HNH endonuclease minibinder: sequential variants and predicted binding

The target is an HNH endonuclease, and the sequence shown may be one domain of it.

Target sequence: MAKYTIVTTDGEDYVDSLREAHKTLRAMAEHMNYGGVRIHGTNVVAYCGQKRCAGHLLARLFETEA

Starting minibinder, 90 residues: SKELEKLIEEFKQILERYLDVILEIAREAKLSKKEVEEIEKEVEELIENFEEEAKKLPRKEAAKLQFKTQDKVEKIKKEADKELEEFEKQ

Backbone model:
Amino acid sequence: MAKYTIVTTDGEDYVDSLREAHKTLRAMAEHMNYGGVRIHGTNVVAYCGQKRCAGHLLARLFETEA
Amino acid sequence: SKELEKLIEEFKQILERYLDVILEIAREAKLSKKEVEEIEKEVEELIENFEEEAKKLPRKEAAKLQFKTQDKVEKIKKEADKELEEFEKQ
């Protein structure tokens, strides 16, 4: 059973570690032309790197419930 | 639940920072006081609507509402960005 769930507008992805989660989320942000991601609790926010960038909610990241 | 309450509060804080950025842009674009107040009210209503509706939803459905709410706030920011761009051309 995967330890982490990533929820996006496209659906759910499951990964076994935070390392895999961060790699996946950074790849998503890069594909969408964002500069990076930050995590606020369970909210994953992509930042564009521009002045006055408010961010973009990219995904939710949860520990998968047992 | 406690977990749902935490989710709502965390996202509310994110949206409030969004509002701060939008208002800074609007003021830099020299929008009138009324225009700035209308933007503030519109975003505040989106935040209130999210908070009220998310309380009624399972965690998965609340996440969908988060994405929808962000889309609406992003549209407002894009409008403010255009106003600033127009102002800076003159």

Every structure and outcome below is a structure prediction model's reading of the interface, computed and not measured in a laboratory.

1. The first variant combines E28W on helix 1 with L84D and E88D on helix 3. The parent, here the starting design, has no confidently placed complex, so no contacts can be assigned to Glu28, Leu84 or Glu88. After E28W, L84D and E88D, the binder is predicted to bind more loosely, and the parent is kept. The new side chains have no reliable contacts either, so the structures do not explain the result, and the three edits cannot be separated.

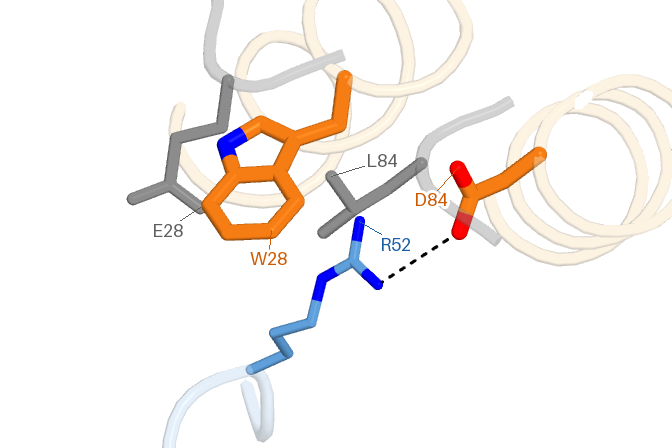
Close-up of E28W and L84D, with the old side chains in gray, the new ones in orange and target residue Arg52 in blue. Each close-up shows one of several predicted models, with close polar atoms joined by dashes; the text goes by what most predictions agree on, which may be fewer bonds.

2. The second variant carries I25Q on helix 1 and Q70T and K77Y on helix 3. The parent is still the starting design, so the old contacts of these residues are equally unknown. The I25Q, Q70T, K77Y variant binds the target worse, probably, and none of its edits is carried forward. Again the model does not settle on a placement, and the contacts offer no reason.

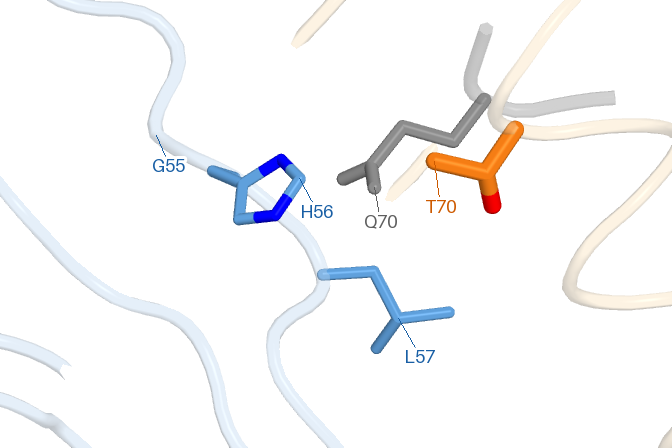
Close-up of Q70T with target residues Gly55, His56 and Leu57.

3. The third variant is a single edit, R59Q, on helix 3. Arg59 has no assignable contact in the parent. For R59Q and predicted binding to the target, the direction is upward, and the edited design becomes the parent. The complex is now placed with confidence: Gln59 hydrogen-bonds to the target's Arg60 and lies against its Phe62. A likely reason is charge, since the edit removes a positive side chain from beside a positive target residue.

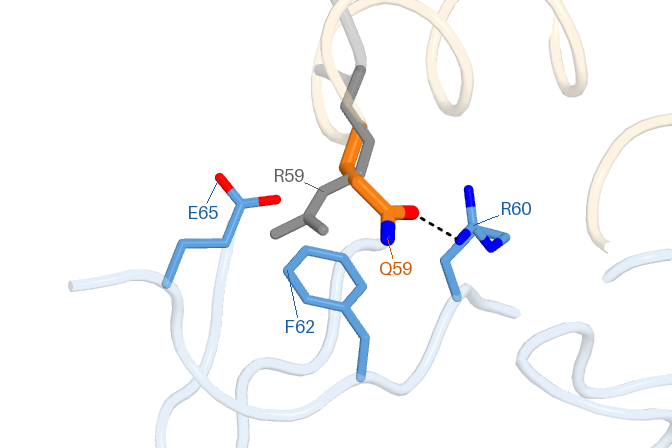
Close-up of R59Q with target residues Arg60, Phe62 and Glu65.

4. The next edit is Q66T, also on helix 3. In the parent, Gln66 hydrogen-bonds to the target's Asn43 and Arg60 and rests against Leu57. Variant Q66T is predicted to behave as a compromised binder, and the parent retains Gln66. The confident placement disappears, so Thr66 has no dependable contacts. The shorter threonine probably cannot replace all that glutamine does in this parent.

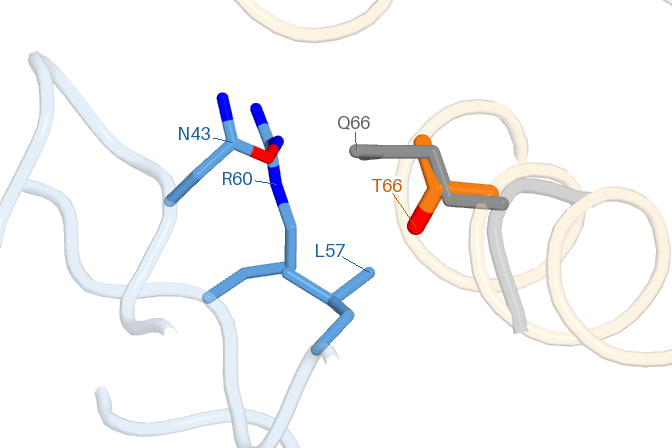
Close-up of Q66T with target residues Asn43, Leu57 and Arg60.

5. Q66T returns here alongside E3Q and I14L, both on helix 1. In the parent, Glu3 has no lasting target contact, Ile14 packs against Asn43 and Val45, and Gln66 has the contacts described above. Per the model, E3Q, I14L and Q66T together appear to boost predicted binding by a large margin, and all three enter the parent. Gln3 hydrogen-bonds to the backbone of the target's Glu63, Leu14 keeps the contacts of Ile14, and Thr66 hydrogen-bonds to Arg60. Elsewhere, the binder's Leu7 gains Phe62 and its Glu10 gains Thr42, while Gln59 gives up its hydrogen bond to Arg60. Because Q66T alone is predicted to weaken binding, its effect seems to depend on its companions; how E3Q and I14L share the gain is unresolved.

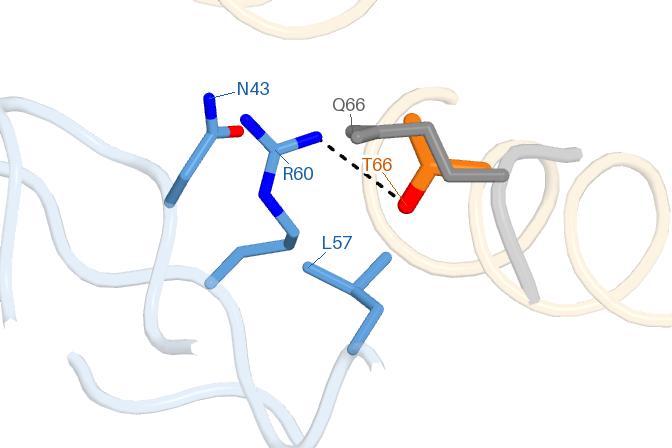
Close-up of Q66T, made together with E3Q and I14L, with target residues Asn43, Leu57 and Arg60.

6. The following edit is K6L on helix 1. Lys6 packs against the target's Thr42 in the parent. After K6L, the binder is predicted to bind much more loosely, and Lys6 stays. Leu6 only grazes Thr42. Nearby, Leu7 exchanges its packing on Phe62 for a hydrogen bond from its own backbone to Arg60, and Thr66 loses its hydrogen bond to Arg60. The position may favor a polar, positively charged side chain over an apolar one.

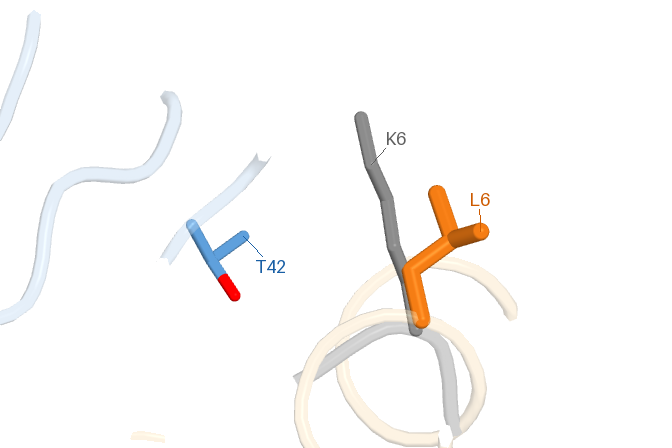
Close-up of K6L with target residue Thr42.

7. The same position is edited again, this time as K6E. The parent is unchanged, with Lys6 against Thr42. The K6E variant binds the target far worse, probably, and is set aside. The model no longer places the complex with confidence, so Glu6 has no contacts to report. Glutamate is polar like lysine but opposite in charge, which suggests that polarity alone does not suffice here.

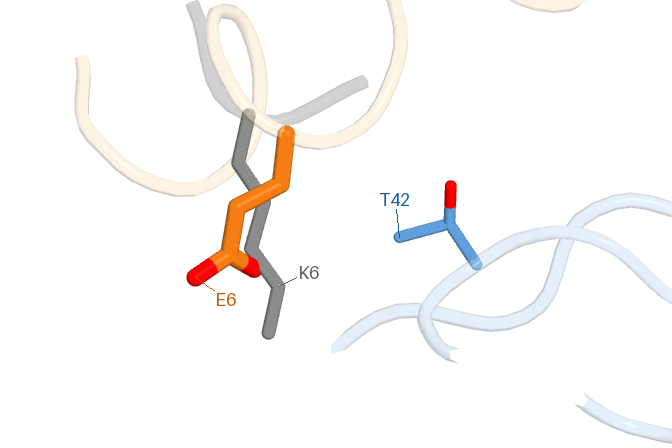
Close-up of K6E with target residue Thr42.

8. K77F alters helix 3. In the parent, the side chain of Lys77 hydrogen-bonds to the backbone of the target's Arg52, and it also packs against Ala54. For K77F and predicted binding to the target, the direction is downward, and Lys77 is retained. Phe77 makes only slight contact with Arg52. The salt bridge to Arg52 passes from the binder's Glu28 to its Asp81. The likely cost is the hydrogen bond, which a phenylalanine side chain cannot form.

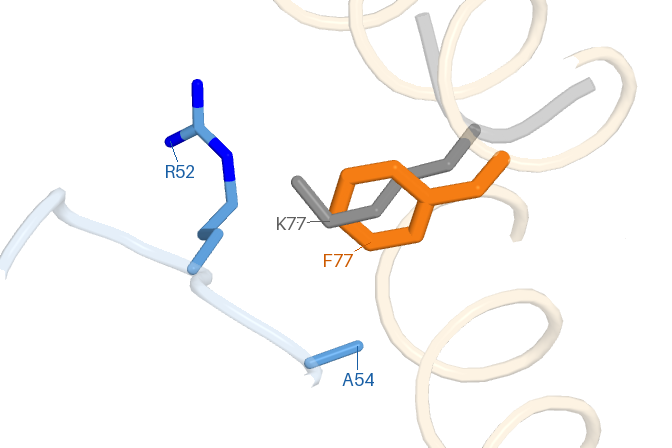
Close-up of K77F with target residues Arg52 and Ala54.

9. Q59I revisits the position first changed by R59Q. In the current parent, Gln59 packs against the target's Phe62. Variant Q59I is predicted to behave as an improved binder, and Ile59 is carried forward. Ile59 stays against Phe62 and adds contact with Glu65. An apolar side chain probably suits the aromatic Phe62 better than an amide does.

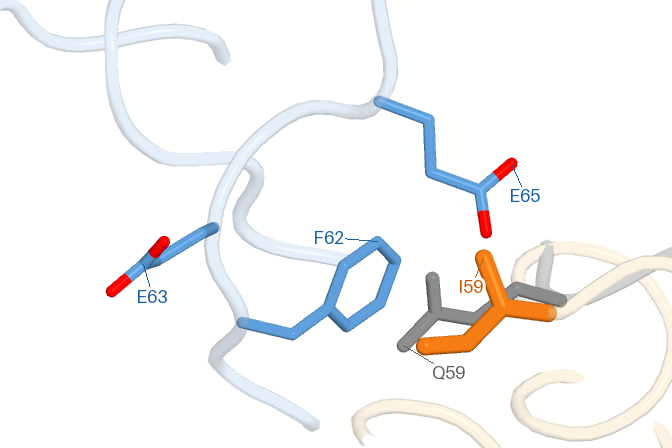
Close-up of Q59I with target residues Phe62, Glu63 and Glu65.

10. The next edit is L7H on helix 1. Leu7 packs against the target's Arg60 and Phe62 in the parent. Per the model, L7H appears to compromise predicted binding, and Leu7 is kept. His7 hydrogen-bonds to Arg60 through both its side chain and its backbone, but no longer reaches Phe62. Lys6 also leaves Thr42, and Thr66 loses its hydrogen bond to Arg60. The added polar contacts do not appear to repay the loss of an apolar side chain.

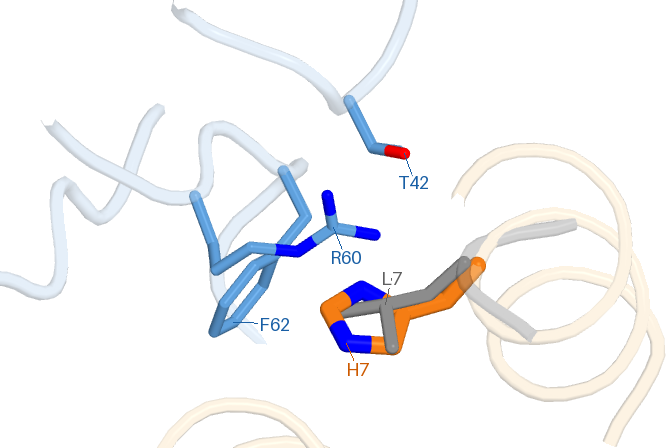
Close-up of L7H with target residues Thr42, Arg60 and Phe62.

11. Three helix 1 edits come together: F11D, Y18M and I25M. In the parent, Phe11 packs on the target's Leu57, Tyr18 on Ala54 and Ile25 on Arg52. After F11D, Y18M and I25M, the binder is predicted to bind much more loosely, and none is adopted. Met18 and Met25 keep the old contacts, while Asp11 forms a salt bridge with Arg60. Glu10 also pairs with Arg60 but loses its backbone hydrogen bond to Asn43, and Leu7 leaves Phe62. The contacts do not clearly explain so large a predicted loss, and the individual effects remain unknown.

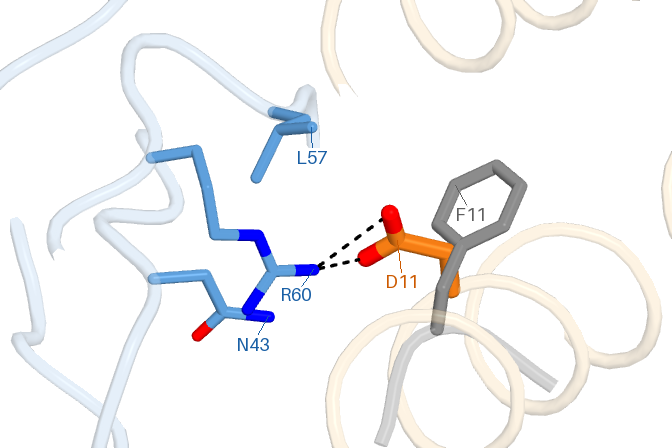
Close-up of F11D, made together with Y18M and I25M, with target residues Asn43, Leu57 and Arg60.

12. L7E returns to position 7, where the parent's Leu7 still packs on Arg60 and Phe62. The L7E variant binds the target far worse, probably, and the parent stands. Glu7 forms a salt bridge with Arg60 and packs on Thr42, but Phe62 is lost. Gln3 leaves Glu63, Lys6 leaves Thr42, and Glu10 loses its backbone hydrogen bond to Asn43. As with histidine, a polar replacement seems a poor exchange for leucine, even when it pairs with Arg60.

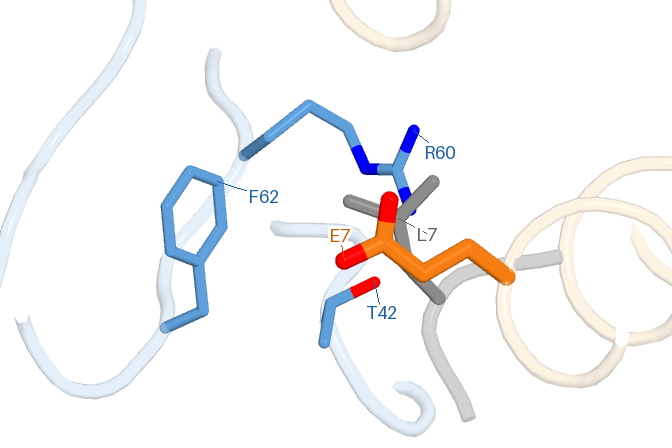
Close-up of L7E with target residues Thr42, Arg60 and Phe62.

13. K64V is an edit on helix 3. Lys64 has only marginal contact with the target's Glu12 in the parent. For K64V and predicted binding to the target, there is no clear direction, and Lys64 remains. Val64 has no lasting target contact. With so little contact to lose, a small effect is unsurprising.

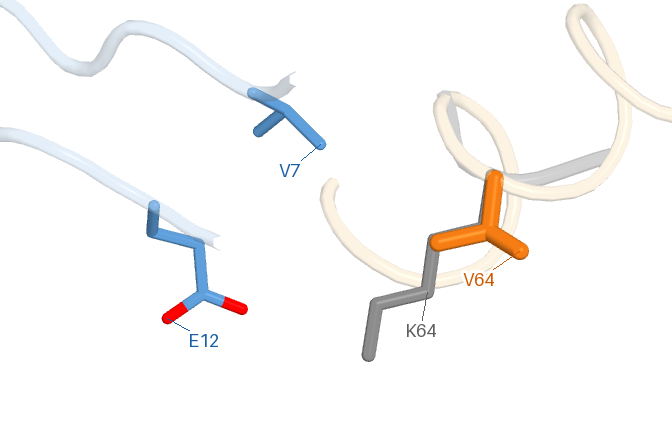
Close-up of K64V with target residues Val7 and Glu12.

14. Y18N tests position 18 by itself. The parent's Tyr18 packs against the target's Ala54. Variant Y18N is predicted to behave as a binder equivalent to the parent, and Tyr18 is kept. Asn18 still packs on Ala54 and adds a side-chain hydrogen bond to its backbone. Around it, Leu14 shifts from Asn43 to Leu57, and Thr66 loses Arg60. The new hydrogen bond may offset the loss of aromatic surface.

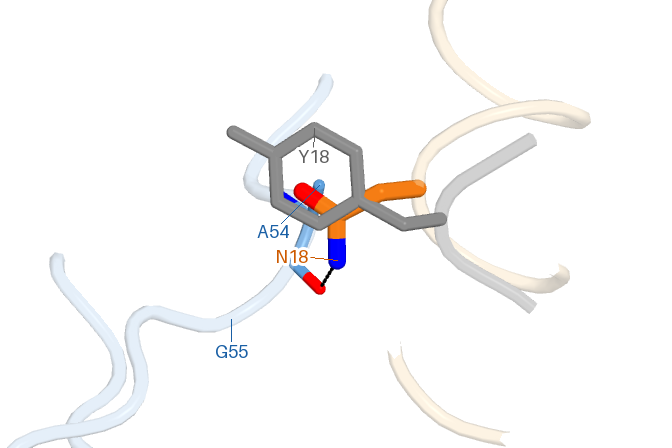
Close-up of Y18N with target residues Ala54 and Gly55.

15. This variant joins K6A with I59Q and T66Q, which restore the glutamines of an earlier parent. Lys6 packs on Thr42, Ile59 on Phe62 and Glu65, and Thr66 on Arg60, to which it also hydrogen-bonds. Per the model, K6A, I59Q and T66Q together appear to compromise predicted binding severely, and all three are dropped. Ala6 has no lasting contact. Gln59 and Gln66 both hydrogen-bond to Arg60, and Gln66 also reaches Asn43 and Leu57. These gains sit oddly with the large predicted loss, which the contacts do not fully explain and which cannot be assigned to one edit.

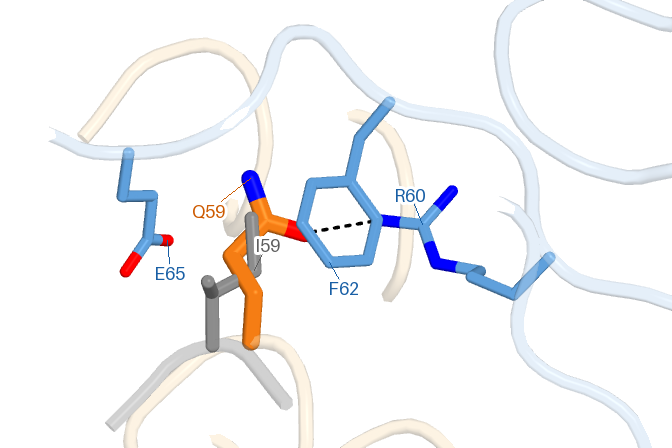
Close-up of I59Q, made together with K6A and T66Q, with target residues Arg60, Phe62 and Glu65.

16. F11Q isolates position 11. In the parent, Phe11 packs against the target's Leu57. After F11Q, the binder is predicted to bind more tightly, and Gln11 joins the parent. Gln11 hydrogen-bonds to Arg60, while Leu14 moves from Asn43 onto Leu57. Tyr18 gains packing on Gly55 and a side-chain hydrogen bond to its backbone. Leu7 loses Phe62, and Glu10 loses its backbone hydrogen bond to Asn43. An uncharged polar side chain probably suits the space near Arg60 better than phenylalanine does.

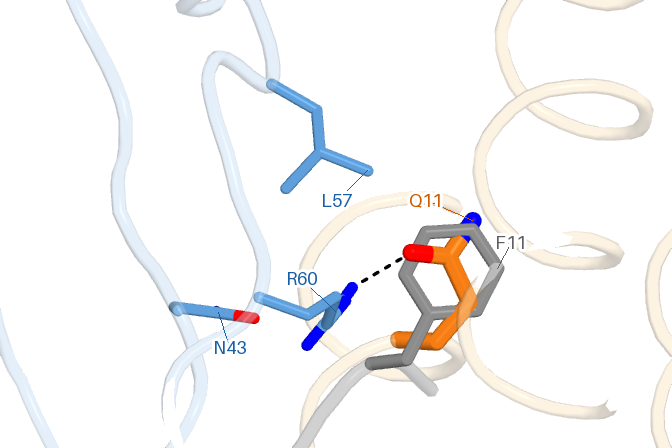
Close-up of F11Q with target residues Asn43, Leu57 and Arg60.

17. L14A shortens a helix 1 side chain that, in the new parent, packs on the target's Leu57. The L14A variant binds the target worse, probably, and Leu14 is retained. Ala14 makes only faint contact with Asn43, and Tyr18 loses both its contacts with Gly55. Gln11 and Lys77 gain some packing, on Arg60 and Ala54. The smaller side chain likely leaves too little apolar surface against Leu57.

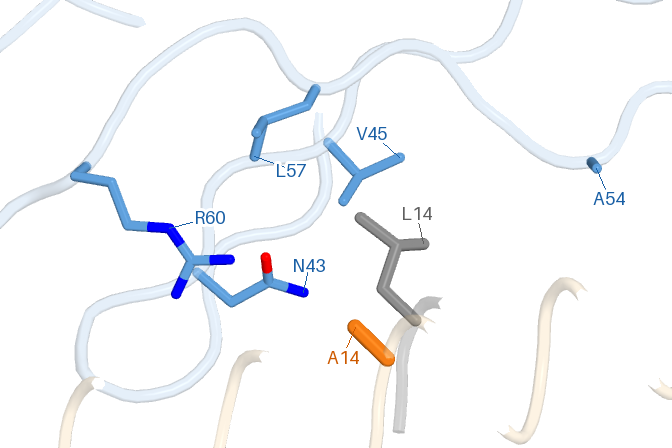
Close-up of L14A with target residues Asn43, Val45, Ala54, Leu57 and Arg60.

The best design overall is therefore the F11Q variant, which carries E3Q, F11Q, I14L, R59I and Q66T relative to the start. It is predicted to bind far better than the starting design, with a confidently placed interface.

Final minibinder: SKQLEKLIEEQKQLLERYLDVILEIAREAKLSKKEVEEIEKEVEELIENFEEEAKKLPIKEAAKLTFKTQDKVEKIKKEADKELEEFEKQ

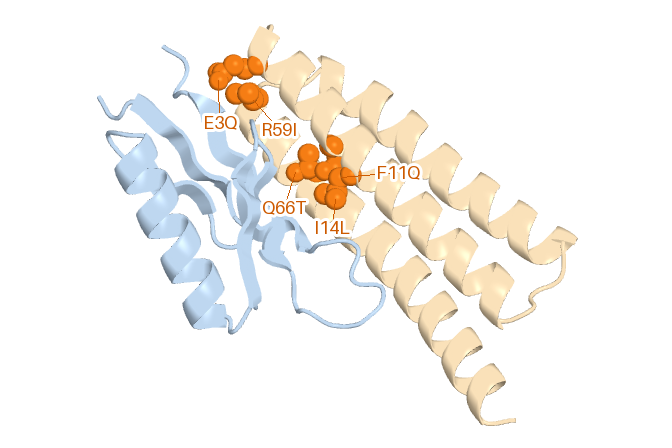
The whole final complex, with the target in pale blue, the binder in pale orange and the side chains that differ from the start as orange spheres.

What this target wants from a binder

The predictions favor two helices, 1 and 3, that pair apolar contacts with well-placed polar ones. Position 59 favors isoleucine against the target's Phe62 and Glu65, with glutamine second and arginine behind. Position 7 favors leucine over histidine or glutamate, although in the final design it touches Arg60 and not Phe62. Position 14 needs more apolar bulk than alanine provides, to cover Leu57.

Polar side chains matter where they have a partner. Lysine is favored at position 6 beside Thr42 and at position 77, where it hydrogen-bonds to the backbone of Arg52. Glutamine is favored over phenylalanine at position 11, near Arg60. Threonine at position 66 is favored only in company with E3Q and I14L, so its value depends on context. Positions 18 and 64 tolerate the single changes tried.

Some prominent contacts of the final design were never tested by an edit: Phe67 packs across Val7, Thr8, Thr9, Leu57, Leu58 and Ala59, and Lys60 pairs with Glu12. They are reasonable to preserve, but their importance is unproven.

The predictions advise against acids at positions 6 and 7, and give a weaker warning about aspartate at 11, which was tried only alongside other edits. A new salt bridge or hydrogen bond to Arg60 is not enough by itself: several variants gain one and are still predicted to bind worse.